The target is a nucleoside phosphorylase domain-containing protein from a Chloroflexota bacterium, and the sequence used here may be only one domain of it. The binder is a 77-residue minibinder: a long helix followed by a four-stranded sheet. Every structure and every binding outcome below comes from a structure prediction model; nothing has been measured in an assay.

Target sequence: MIAIWGLTAERGESDTIETPFGAVKFTRGALGGWEAVFLKRSGDVRARVGASLELGAQRVIAVFTALSLRPEKSEGALLAPADVLDQTRAGPTTFFEGRGVGYVQMTPPFCPQLRAALLQELPADARVDTIVAACPARPITPAEARAWSALGAHAAAWGLAPEWSLARELERCYAPLLVVGESTKAALSVLENALMGVENEPKCGCSRLNPGARRVLGDDRRAWVRSGAAAHGDD

Starting binder sequence: SEESRRNLRRLIERMEEELEELRRRGYRILEVEIAEDGYGNHPIFIEFRDRRGRLWVRLIYLDALGNIVVIEGEVDE

Here is the predicted structure of the unmutated complex.
């Protein structure tokens, strides 16, 4: 099972799943030989991340439109980031607020195995250690664009944070795919081809990202989500 | 690697300092774990009870810049 965020399935059954953080709408479908669930980016981001877990999706591919911070990248160019420069300040950024556990070391921040599969479907000039700036929920200024480019960011995207860090806390294989411009349409065929190359058995370390939470709350990651909801007074 | 062994040694040295501090406070140390995550990092967990019997975990880890960070939090029972 793979979860897809930021694309709409053209065919498949639509449904809703309940989480401790609210309801999430999704469509069951197929992509690249995988059973896939296409989740909407609406409502609480913790609900969407928790929903992917409840639906049995160990792997998550998150598609974003992006602004290029490099002049050579044109509309429709695709990028698979290796790393993130988080420029957001809004929370919540964790399921473990006030718990003292559930720390994840973000090295690497994204699943290298999923990223490698995406890179195989991209042109050679996209096969670099792309850094994405995670933007606050507003338009950026010209000074921000220049500063983040000077710091090494290749692109800027909205909605990436805190989605990525929450997914990593739940030990998900998470990888972003960026499309320069205003439409994610160019991502579909690339993602279909990339997923055909993804092995059923994961060989990455993502399922062991959060040993602290496992030690305290056990191996059932649903309990981690419920504990996070209880800490925020969602009794 | 030699860098990985040096980093683990630094973490263990800090762990010993933290254990000594907890003993000086009269806290009950329950368990110490030097973990390994899926990417070769070694977070260290110290589980202890304070004088009121509250359960805590203290975490010692290397950040992305190679600095030792120590944080802790109470664990709900």
């Amino acid at each position: 099972m793979i979860a897809i965020w930021g694309l709409t399935a053209e065919r498949g059954e639509s449904d809703t799943i309940e989480t401790p953080f609210g309801a999430v709408k999704f469509t069951r479908g197929a992509l690249g030989g995988w059973e896939a669930v296409f989740l909407k980016r609406s409502g609480d981001v913790r609900a969407r991340v928790g929903a992917s877990l409840e639906l049995g999706a160990q792997r998550v591919i998150a598609v974003f439109t992006a602004l290029s911070l490099r002049p050579e990248k044109s509309e429709g160019a695709l990028l698979a980031p290796a790393d993130v420069l988080d420029q957001t300040r809004a929370g919540p950024t964790t399921f473990f607020e006030g718990r003292g556990v559930g720390y994840v070391q973000m090295t690497p921040p994204f699943c290298p195995q999923l990223r490698a599969a995406l890179l195989q479907e991209l042109p050679a000039d996209a096969r670099v250690d792309t850094i994405v700036a995670a933007c606050p929920a507003r338009p950026i200024t010209p000074a921000e664009a220049r500063a983040w480019s000077a710091l090494g960011a290749h692109a800027a995207a909205w909605g990436l944070a805190p989605e990525w860090s929450l997914a990593r806390e739940l030990e998900r294989c998470y990888a972003p795919l960026l499309v320069v411009g205003e439409s994610t349409k160019a991502a579909l065929s690339v993602l279909e081809n990339a997923l055909m190359g993804v092995e059923n058995e994961p060989k990455c370390g993502c399922s062991r990202l959060n040993p602290g939470a496992r030690r305290v709350l056990g191996d059932d990651r649903r309990a981690w989500v419920r504990s996070g909801a209880a800490a925020h007074g969602d009794d | 690697s030699e860098e990985s062994r040096r980093n683990l040694r630094r973490l263990i040295e800090r762990m010993e300092e933290e254990l000594e501090e907890l003993r000086r406070r009269g806290y009950r140390i329950l368990e110490v774990e030097i973990a390994e995550d899926g990417y070769g990092n070694h977070p260290i967990f110290i589980e202890f009870r304070d004088r009121r019997g509250r359960l805590w975990v203290r975490l010692i880890y290397l950040d992305a810049l190679g600095n030792i960070v120590v944080i802790e939090g109470e664990v709900d029972e």

The site is built mostly from target loops. One runs through G98–Q105, with Y103 offering an aromatic surface. Another brings in P108, with P112 at a nearby helix. A third covers G205–L209 and leads into a helix carrying P211, G212 and the positively charged R215. The binder lays its sheet across them. Its E31, E33 and E47 form salt bridges with R215, Y39 reaches among P108, P112, G205, C206 and L209, and F45 covers P211 and G212. L59 and Y61 lie against Y103.

## Step 1: L59E + G73Q

Let's talk about L59E + G73Q. Binder L59, on strand 3, rests against target Y103; G73, on strand 4, only grazes G100. The pair is predicted to hurt binding to the target, so the starting design remains the current lead. The model gives no trustworthy placement for the variant, so its new contacts can't be read. A likely factor is the negative charge at 59, a poor substitute for a greasy side chain against an aromatic ring.

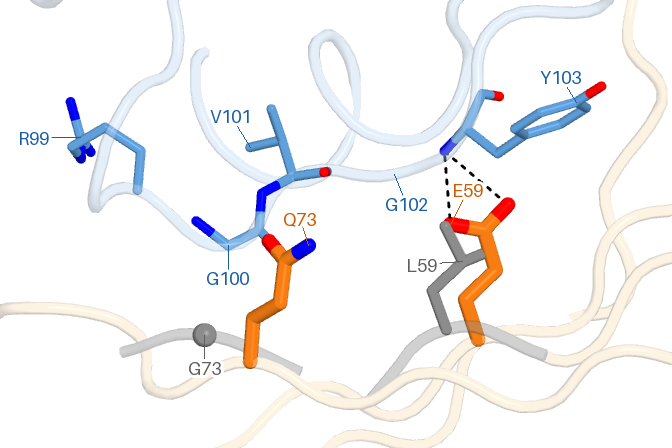
Close-up of L59E and G73Q near target residues R99, G100, V101, G102 and Y103, with old side chains gray, new ones orange and the target's residues blue. Only one of the repeated predictions is pictured each time, with dashes for its possible hydrogen bonds; the text goes by what most predictions agree on, which may be fewer bonds.

## Step 2: G38V + Y39T + N41F + E47H

Four substitutions arrive together. In the current lead, G38 pairs backbone to backbone with target R208, and Y39 touches P108, P112, G205, C206 and L209 while its side chain hydrogen-bonds to the backbone of G205 and C206. N41 sits against Q105, and E47 forms a salt bridge with R215. The G38V + Y39T + N41F + E47H variant is predicted to lose a great deal of affinity for the target, and the lead stands. No reliable interface emerges to compare. Threonine is probably too small to replace the broad contact made by Y39, though the four effects can't be separated.

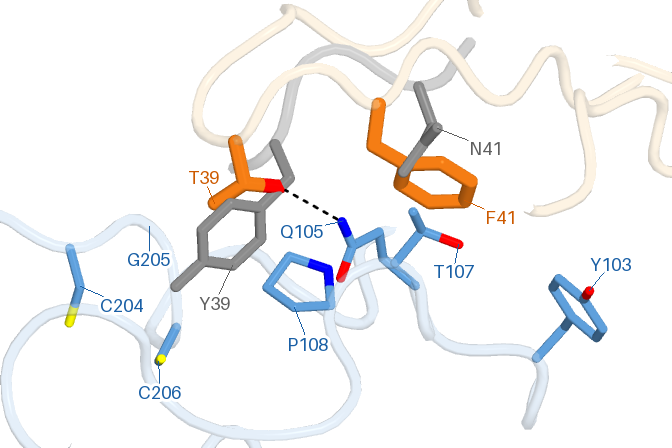
Close-up of Y39T and N41F beside target residues Y103, Q105, T107, P108, C204, G205 and C206.

## Step 3: E31Q

Binder E31, on strand 1, forms a salt bridge with target R215. If you make E31Q in this binder, predicted binding to the target stays about where it was, and the substitution isn't carried forward. Q31 still hydrogen-bonds to R215 and rests against it, while I71 picks up contact with V101. Glutamine loses the charge but keeps a polar group of similar length, which may be why so little changes.

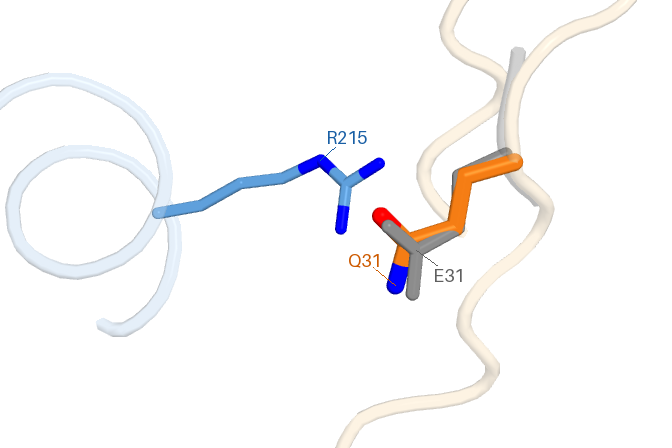
Close-up of E31Q facing target residue R215.

## Step 4: N41L + F45Q

Both residues are on strand 2. N41 lies against target Q105, and F45 covers P211 and G212. The binder is changed by N41L + F45Q, and what follows for predicted binding is severe impairment. The current lead is unchanged. The modelled complex is too uncertain to show what the new side chains touch. Losing the aromatic ring at 45 is a plausible contributor, but this step doesn't separate it from N41L.

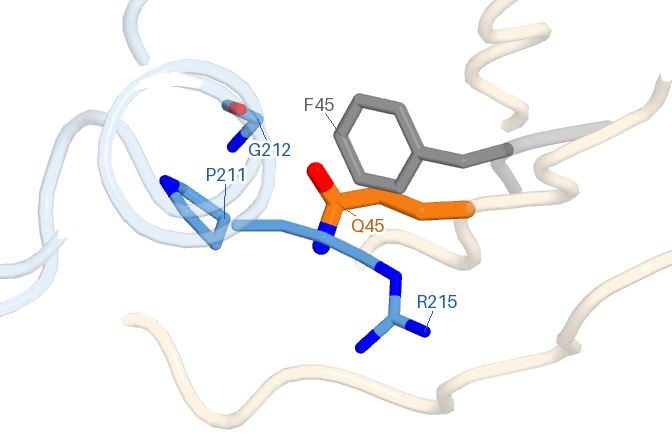
Close-up of F45Q near target residues P211, G212 and R215.

## Step 5: E74D

Let's talk about E74D. Binder E74, on strand 4, makes only light contact with target G98 and R99. The substitution is predicted to make essentially no difference to binding, so E74 stays in the lead. D74 now pairs backbone to backbone with G100. Elsewhere, D37 trades its backbone hydrogen bond to R208 for a hydrogen bond and contact with Y103. I71 gains V101 as V57 leaves it, and L62 loses its backbone hydrogen bond to Q105. Aspartate keeps the negative charge on a slightly shorter side chain, which fits a small net effect.

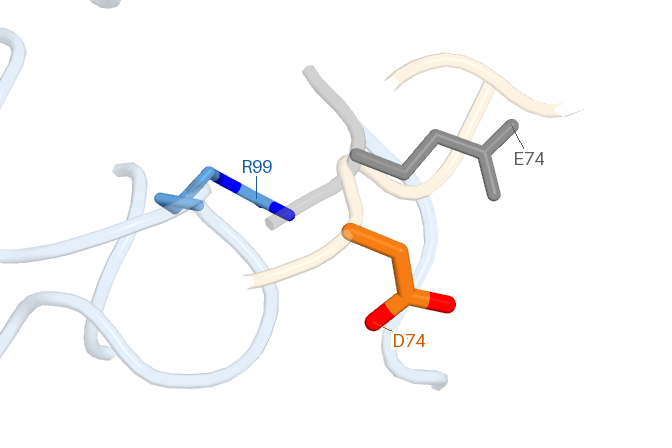
Close-up of E74D beside target residue R99.

## Step 6: Y61M + V75Y

Y61, on strand 3, touches target Y103 and Q105. V75, near the binder's C-terminus, just brushes R99. The Y61M + V75Y variant is predicted to keep roughly the affinity of the current lead, and neither substitution is carried forward. M61 holds on to Y103 but not Q105, while Y75 spreads over R99, G100 and V216. Y39 gains Q105 but loses its hydrogen bond to the backbone of G205; N41 and L62 both lose their links to Q105. The larger surface at 75 may be offset by these losses.

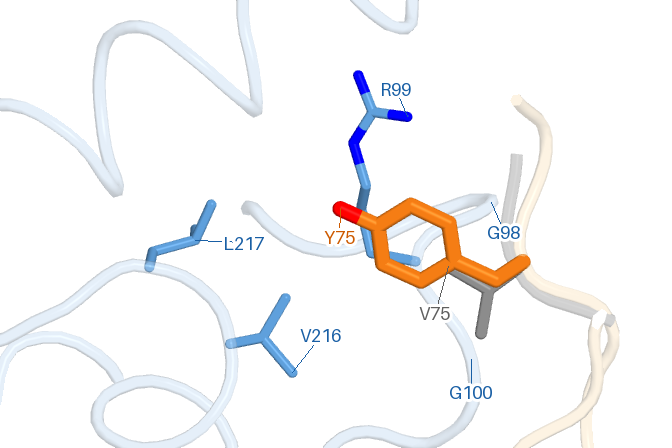
Close-up of V75Y with target residues G98, R99, G100, V216 and L217, the old binder laid onto the new pose.

## Step 7: E31R + D37Y + V57Q + V75T

In the current lead, E31 has its salt bridge with target R215. D37 hydrogen-bonds to R208 through its backbone and sits against P211. V57 lies against V101, and V75 has only slight contact with R99. If you make E31R + D37Y + V57Q + V75T in this binder, predicted binding to the target goes down sharply. The lead is kept. The model doesn't settle on a dependable arrangement. A positive charge at 31 would face the positive charge of R215, one probable source of trouble among four substitutions.

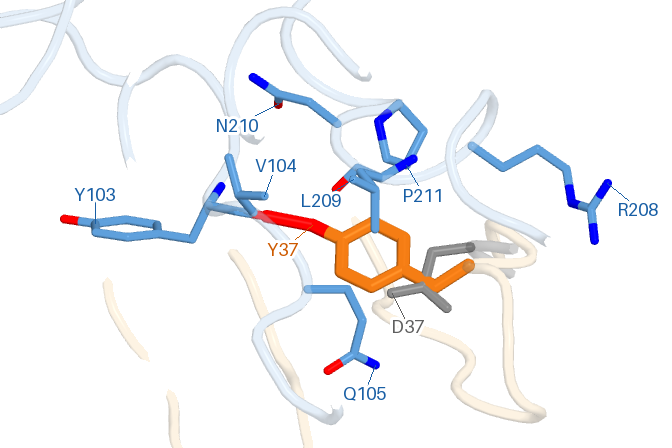
Close-up of D37Y near target residues Y103, V104, Q105, R208, L209, N210 and P211.

## Step 8: E18R + A35Y + D37N + N41S

E18, on the helix, has no lasting contact with the target. A35 sits against target P211, as does D37, whose backbone also bonds to R208; N41 touches Q105. The binder is changed by E18R + A35Y + D37N + N41S, and what follows is a large predicted impairment. None of the four enters the lead. Without a credible pose, the contacts can't assign blame. Tyrosine is much bulkier than the alanine it replaces beside P211, so crowding there is one possibility.

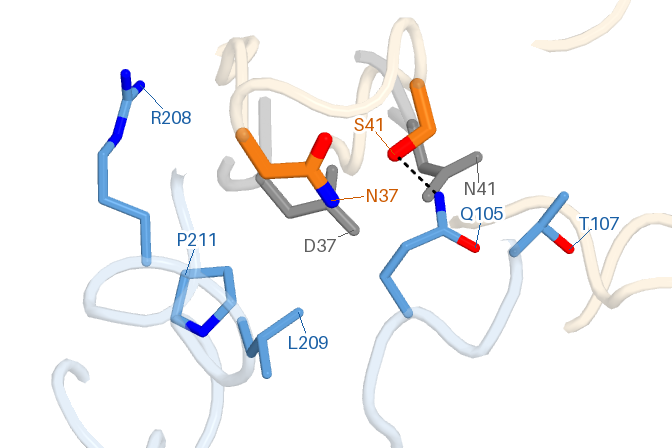
Close-up of D37N and N41S around target residues Q105, T107, R208, L209 and P211.

## Step 9: D76W

Let's talk about D76W. Binder D76 is next to the C-terminal residue and has no steady contact with the target. The substitution is predicted to help binding, and W76 becomes part of the current lead. It lies over target E97 and G98 and pairs backbone to backbone with G98. D37 now hydrogen-bonds to Y103 and touches it, giving up its backbone bond to R208. Y39 gains Q105, while N41 and L62 lose it. The large aromatic side chain probably helps by adding contact where aspartate had none.

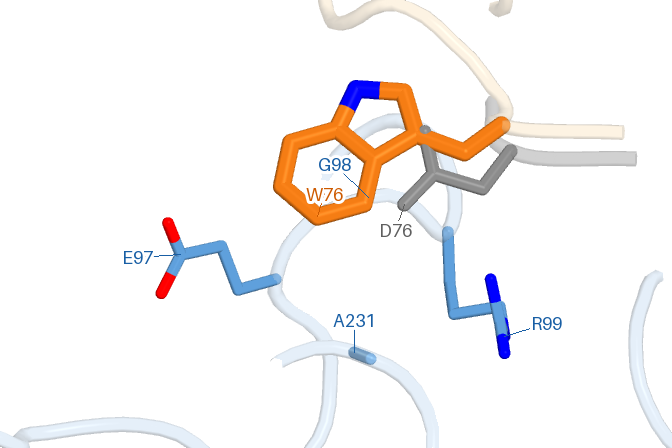
Close-up of D76W with target residues E97, G98, R99 and A231, the old binder laid onto the new pose.

## Step 10: F45L

In the current lead, F45 rests against target Y103, G212 and R215. The F45L variant is predicted to lose affinity for the target, so phenylalanine stays. L45 touches only P211. D37 no longer reaches P211, and Y39 loses its hydrogen bond to the backbone of G205, though V75 gains V216. Leucine is greasy but smaller and not aromatic, which likely costs contact here.

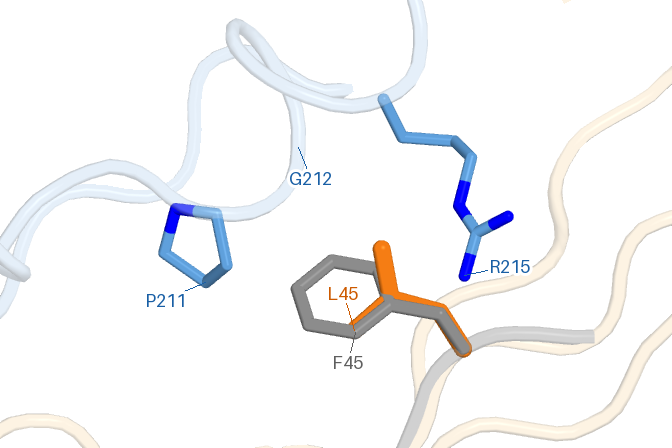
Close-up of F45L near target residues P211, G212 and R215, the old binder laid onto the new pose.

## Step 11: G38K + I71T

G38 pairs backbone to backbone with target R208, and I71, on strand 4, sits against V101. If you make G38K + I71T in this binder, predicted binding to the target goes down by a wide margin. The current lead is retained. The predicted complex is too unsure to read for contacts. Glycine has no side chain, so the long lysine may be hard to accommodate at that turn; the part played by I71T is unknown.

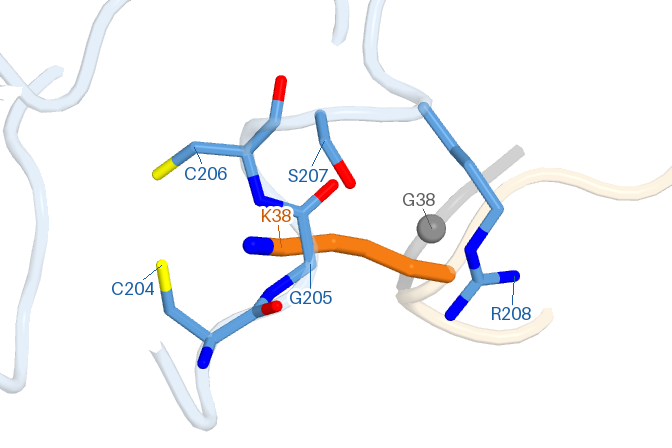
Close-up of G38K near target residues C204, G205, C206, S207 and R208, the variant laid onto the earlier design's pose.

## Step 12: G38T + Y39L

The same turn changes again. G38 has its backbone pairing with target R208. Y39 touches Q105, P112, G205 and L209 and hydrogen-bonds to the backbone of G205. The binder is changed by G38T + Y39L, and what follows for predicted binding is impairment, so both original residues remain. T38 rests against G205 and R208, but L39 keeps only Q105, and D37 leaves P211. Leucine lacks tyrosine's ring and hydroxyl, a likely reason the contacts around 39 shrink.

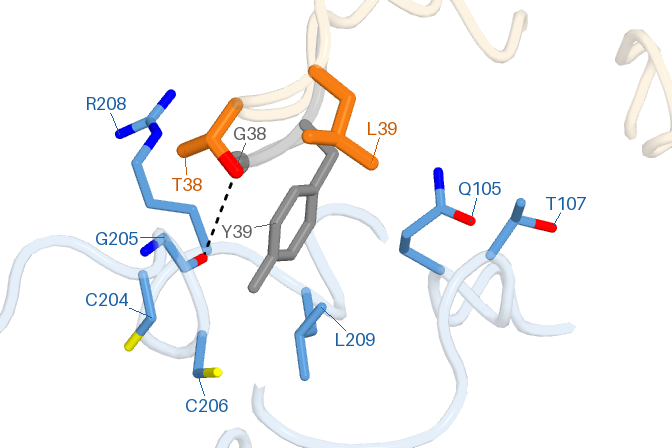
Close-up of G38T and Y39L with target residues Q105, T107, C204, G205, C206, R208 and L209.

## Step 13: E31Y + A35W + D37Y + P43W

Let's talk about E31Y + A35W + D37Y + P43W. In the current lead, E31 bridges to target R215, A35 sits against P211, D37 hydrogen-bonds to Y103 and touches Y103 and P211, and P43 lies against Y103. Together the substitutions are predicted to hurt binding, and none is kept. The binder shifts on the target. Y31 covers R215, W35 reaches R208 and P211, and W43 touches V104, Q105, L209 and P211. Y37 spreads over Q105, T107, P108, G205 and L209, with hydrogen bonds to R168 and the backbone of P108. E33 swaps its salt bridge with R215 for ones with R208 and R214, and G38 pairs with C204 instead of R208. So many new contacts don't explain the loss.

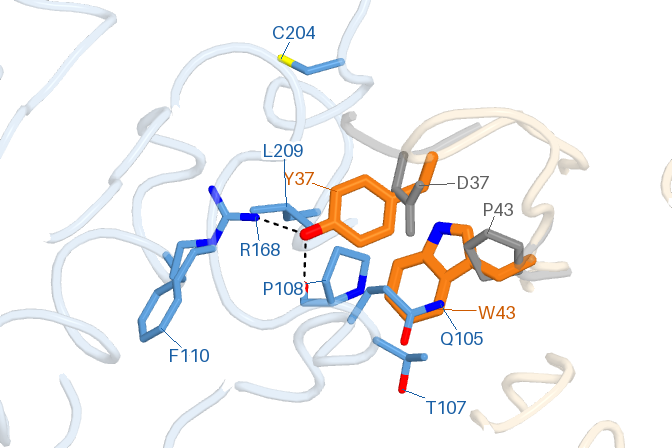
Close-up of D37Y and P43W near target residues Q105, T107, P108, F110, R168, C204 and L209, the old binder laid onto the new pose.

## Step 14: F45Y + G73E

F45 rests against target Y103, G212 and R215, while G73 has only marginal contact with G100 and V101. The F45Y + G73E variant is predicted to gain affinity for the target, and both substitutions join the current lead. Y45 stays against G212 and R215 and hydrogen-bonds to the backbone of G212. E73 touches G98 and hydrogen-bonds to the backbone of G98 and G100. L59 gains G102 but leaves V101, as does V57, and D37 loses Y103. The added polar groups probably help by finding backbone partners, though the two effects aren't separated.

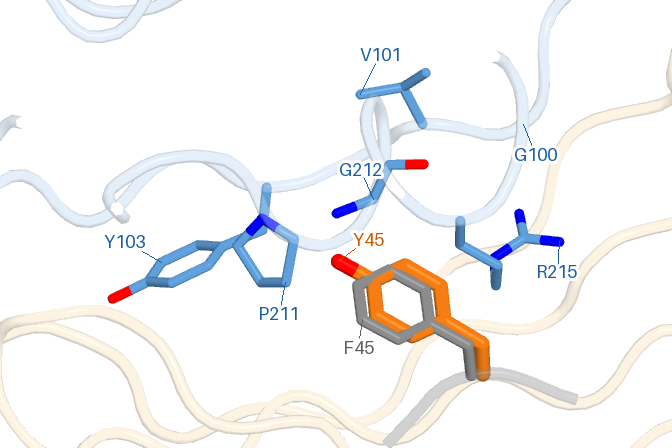
Close-up of F45Y with target residues G100, V101, Y103, P211, G212 and R215.

## Step 15: L59M

In the current lead, L59 touches target G102 and Y103. If you make L59M in this binder, predicted binding to the target goes down, and leucine stays. M59 keeps G102 but loses Y103. Both side chains are nonpolar, so the missing contact with Y103 is the likelier explanation.

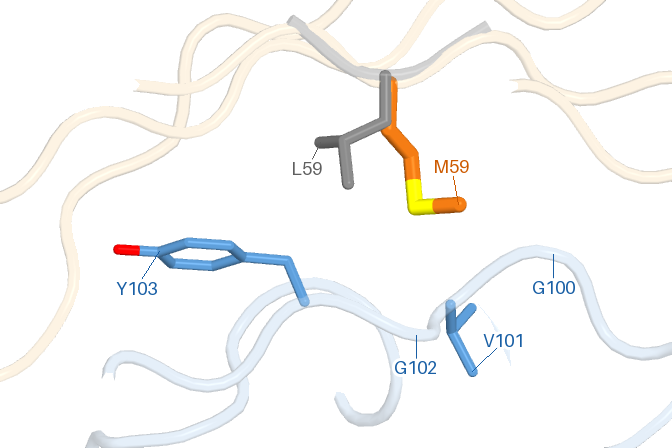
Close-up of L59M beside target residues G100, V101, G102 and Y103.

## Step 16: P43Q + L59M + I71Y + W76R

P43 lightly touches target Y103 and P211, L59 sits against G102 and Y103, and I71 has no steady contact. W76 covers E97 and G98 and pairs with the backbone of G98. The binder is changed by P43Q + L59M + I71Y + W76R, and what follows for predicted binding is enhancement. All four become part of the current lead. Q43 lies against Q105, M59 now keeps both G102 and Y103, and Y71 covers the same two residues. R76 retains the backbone pairing with G98 and adds side-chain hydrogen bonds to the backbone of E97 and A231. D37 gains L209, Y39 bonds to the backbone of C206, and N41 to that of T107. The broader polar and aromatic contact plausibly helps, but no single substitution can be credited.

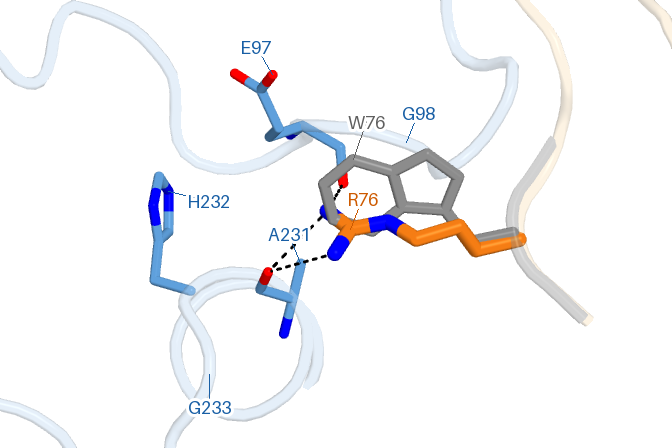
Close-up of W76R near target residues E97, G98, A231, H232 and G233.

## Step 17: Q43H + Y61F + L62Q + E73R

Q43 rests against target Q105, Y61 touches Y103 and Q105, and L62 makes faint contact with Q105. E73 touches G98 and hydrogen-bonds to the backbone of G98 and G100. Let's talk about Q43H + Y61F + L62Q + E73R: the set is predicted to hurt binding badly, and the current lead holds. H43 moves to P211, F61 keeps only Y103, and Q62 has no lasting contact. R73 just skims G100 and V101. Y39 gains Q105 but loses P108 and its bond to the backbone of C206, and N41 loses Q105. Replacing E73 with a longer, oppositely charged side chain is a likely contributor, since its hydrogen bonds disappear.

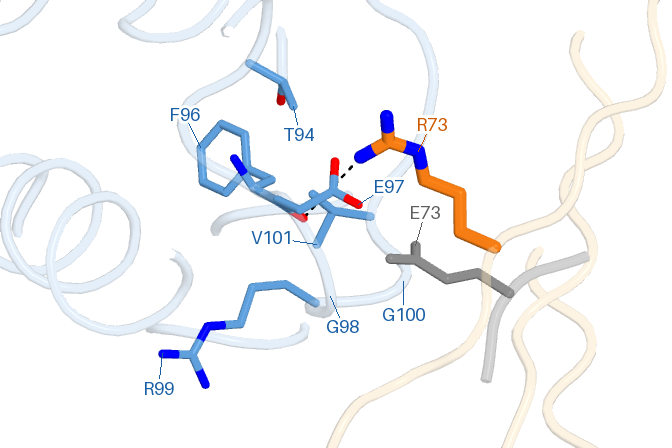
Close-up of E73R around target residues T94, F96, E97, G98, R99, G100 and V101.

## Step 18: E31W + Y39A

E31 has its salt bridge with target R215. Y39 touches P108, P112, G205, C206 and L209, and hydrogen-bonds to the backbone of G205 and C206. The E31W + Y39A variant is predicted to lose much of its affinity for the target, and neither substitution is adopted. W31 still covers R215, and E33 now forms a salt bridge with it, but A39 has only slight contact with T107, P108 and L209. Y45 leaves R215 for V101, V57 also gains V101, and M59 and Y71 lose G102. Alanine is probably too small to fill tyrosine's place.

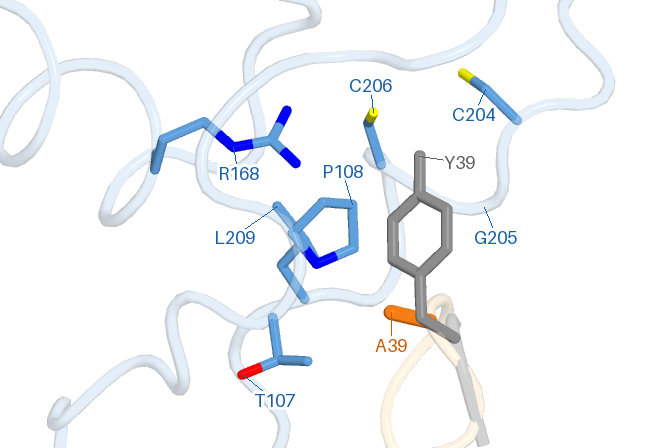
Close-up of Y39A near target residues T107, P108, R168, C204, G205, C206 and L209.

## The best design and what this target wants

The overall best is the lead from step 16. It carries P43Q, F45Y, L59M, I71Y, G73E and D76R relative to the start, and its predicted binding is far better.

Final binder sequence: SEESRRNLRRLIERMEEELEELRRRGYRILEVEIAEDGYGNHQIYIEFRDRRGRLWVRMIYLDALGNIVVYEEEVRE

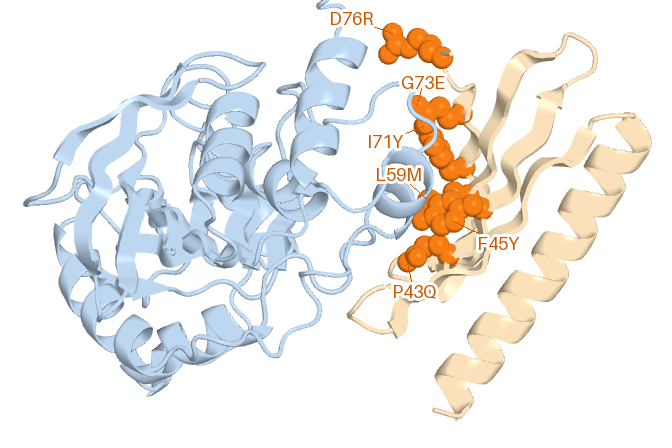
The whole final complex, with the target pale blue, the binder pale orange and the side chains that differ from the start shown as orange spheres.

The predictions favor keeping the turn at G38 and Y39. Every set that alters either residue loses, always in company. The working picture is glycine at 38, whose backbone pairs with target R208, and a full tyrosine at 39 among P108, P112, G205, C206 and L209. A35, D37 and N41 also look best left alone, though they too were changed only in groups.

Near R215, position 31 favors a polar side chain. Glutamine alone does about as well as glutamate, while sets bringing arginine, tyrosine or tryptophan lose. Position 45 favors an aromatic: leucine alone is worse, and tyrosine joins a winning pair with a hydrogen bond to the backbone of G212.

Along G98–Y103, the predictions favor glutamate at 73, where sets with glutamine or arginine lose, and tyrosine at 71. Position 59 wants a nonpolar side chain that reaches Y103. Methionine loses alone but belongs to the winning set of step 16, so its value seems to depend on its neighbors.

The C-terminal end is worth using. At 76, tryptophan alone beats aspartate, and arginine works within a winning set, reaching the backbone of E97 and A231. What to avoid is a positive charge facing R215, small replacements for Y39, and the assumption that more contacts mean tighter binding: step 13 gains many and is still predicted to be worse.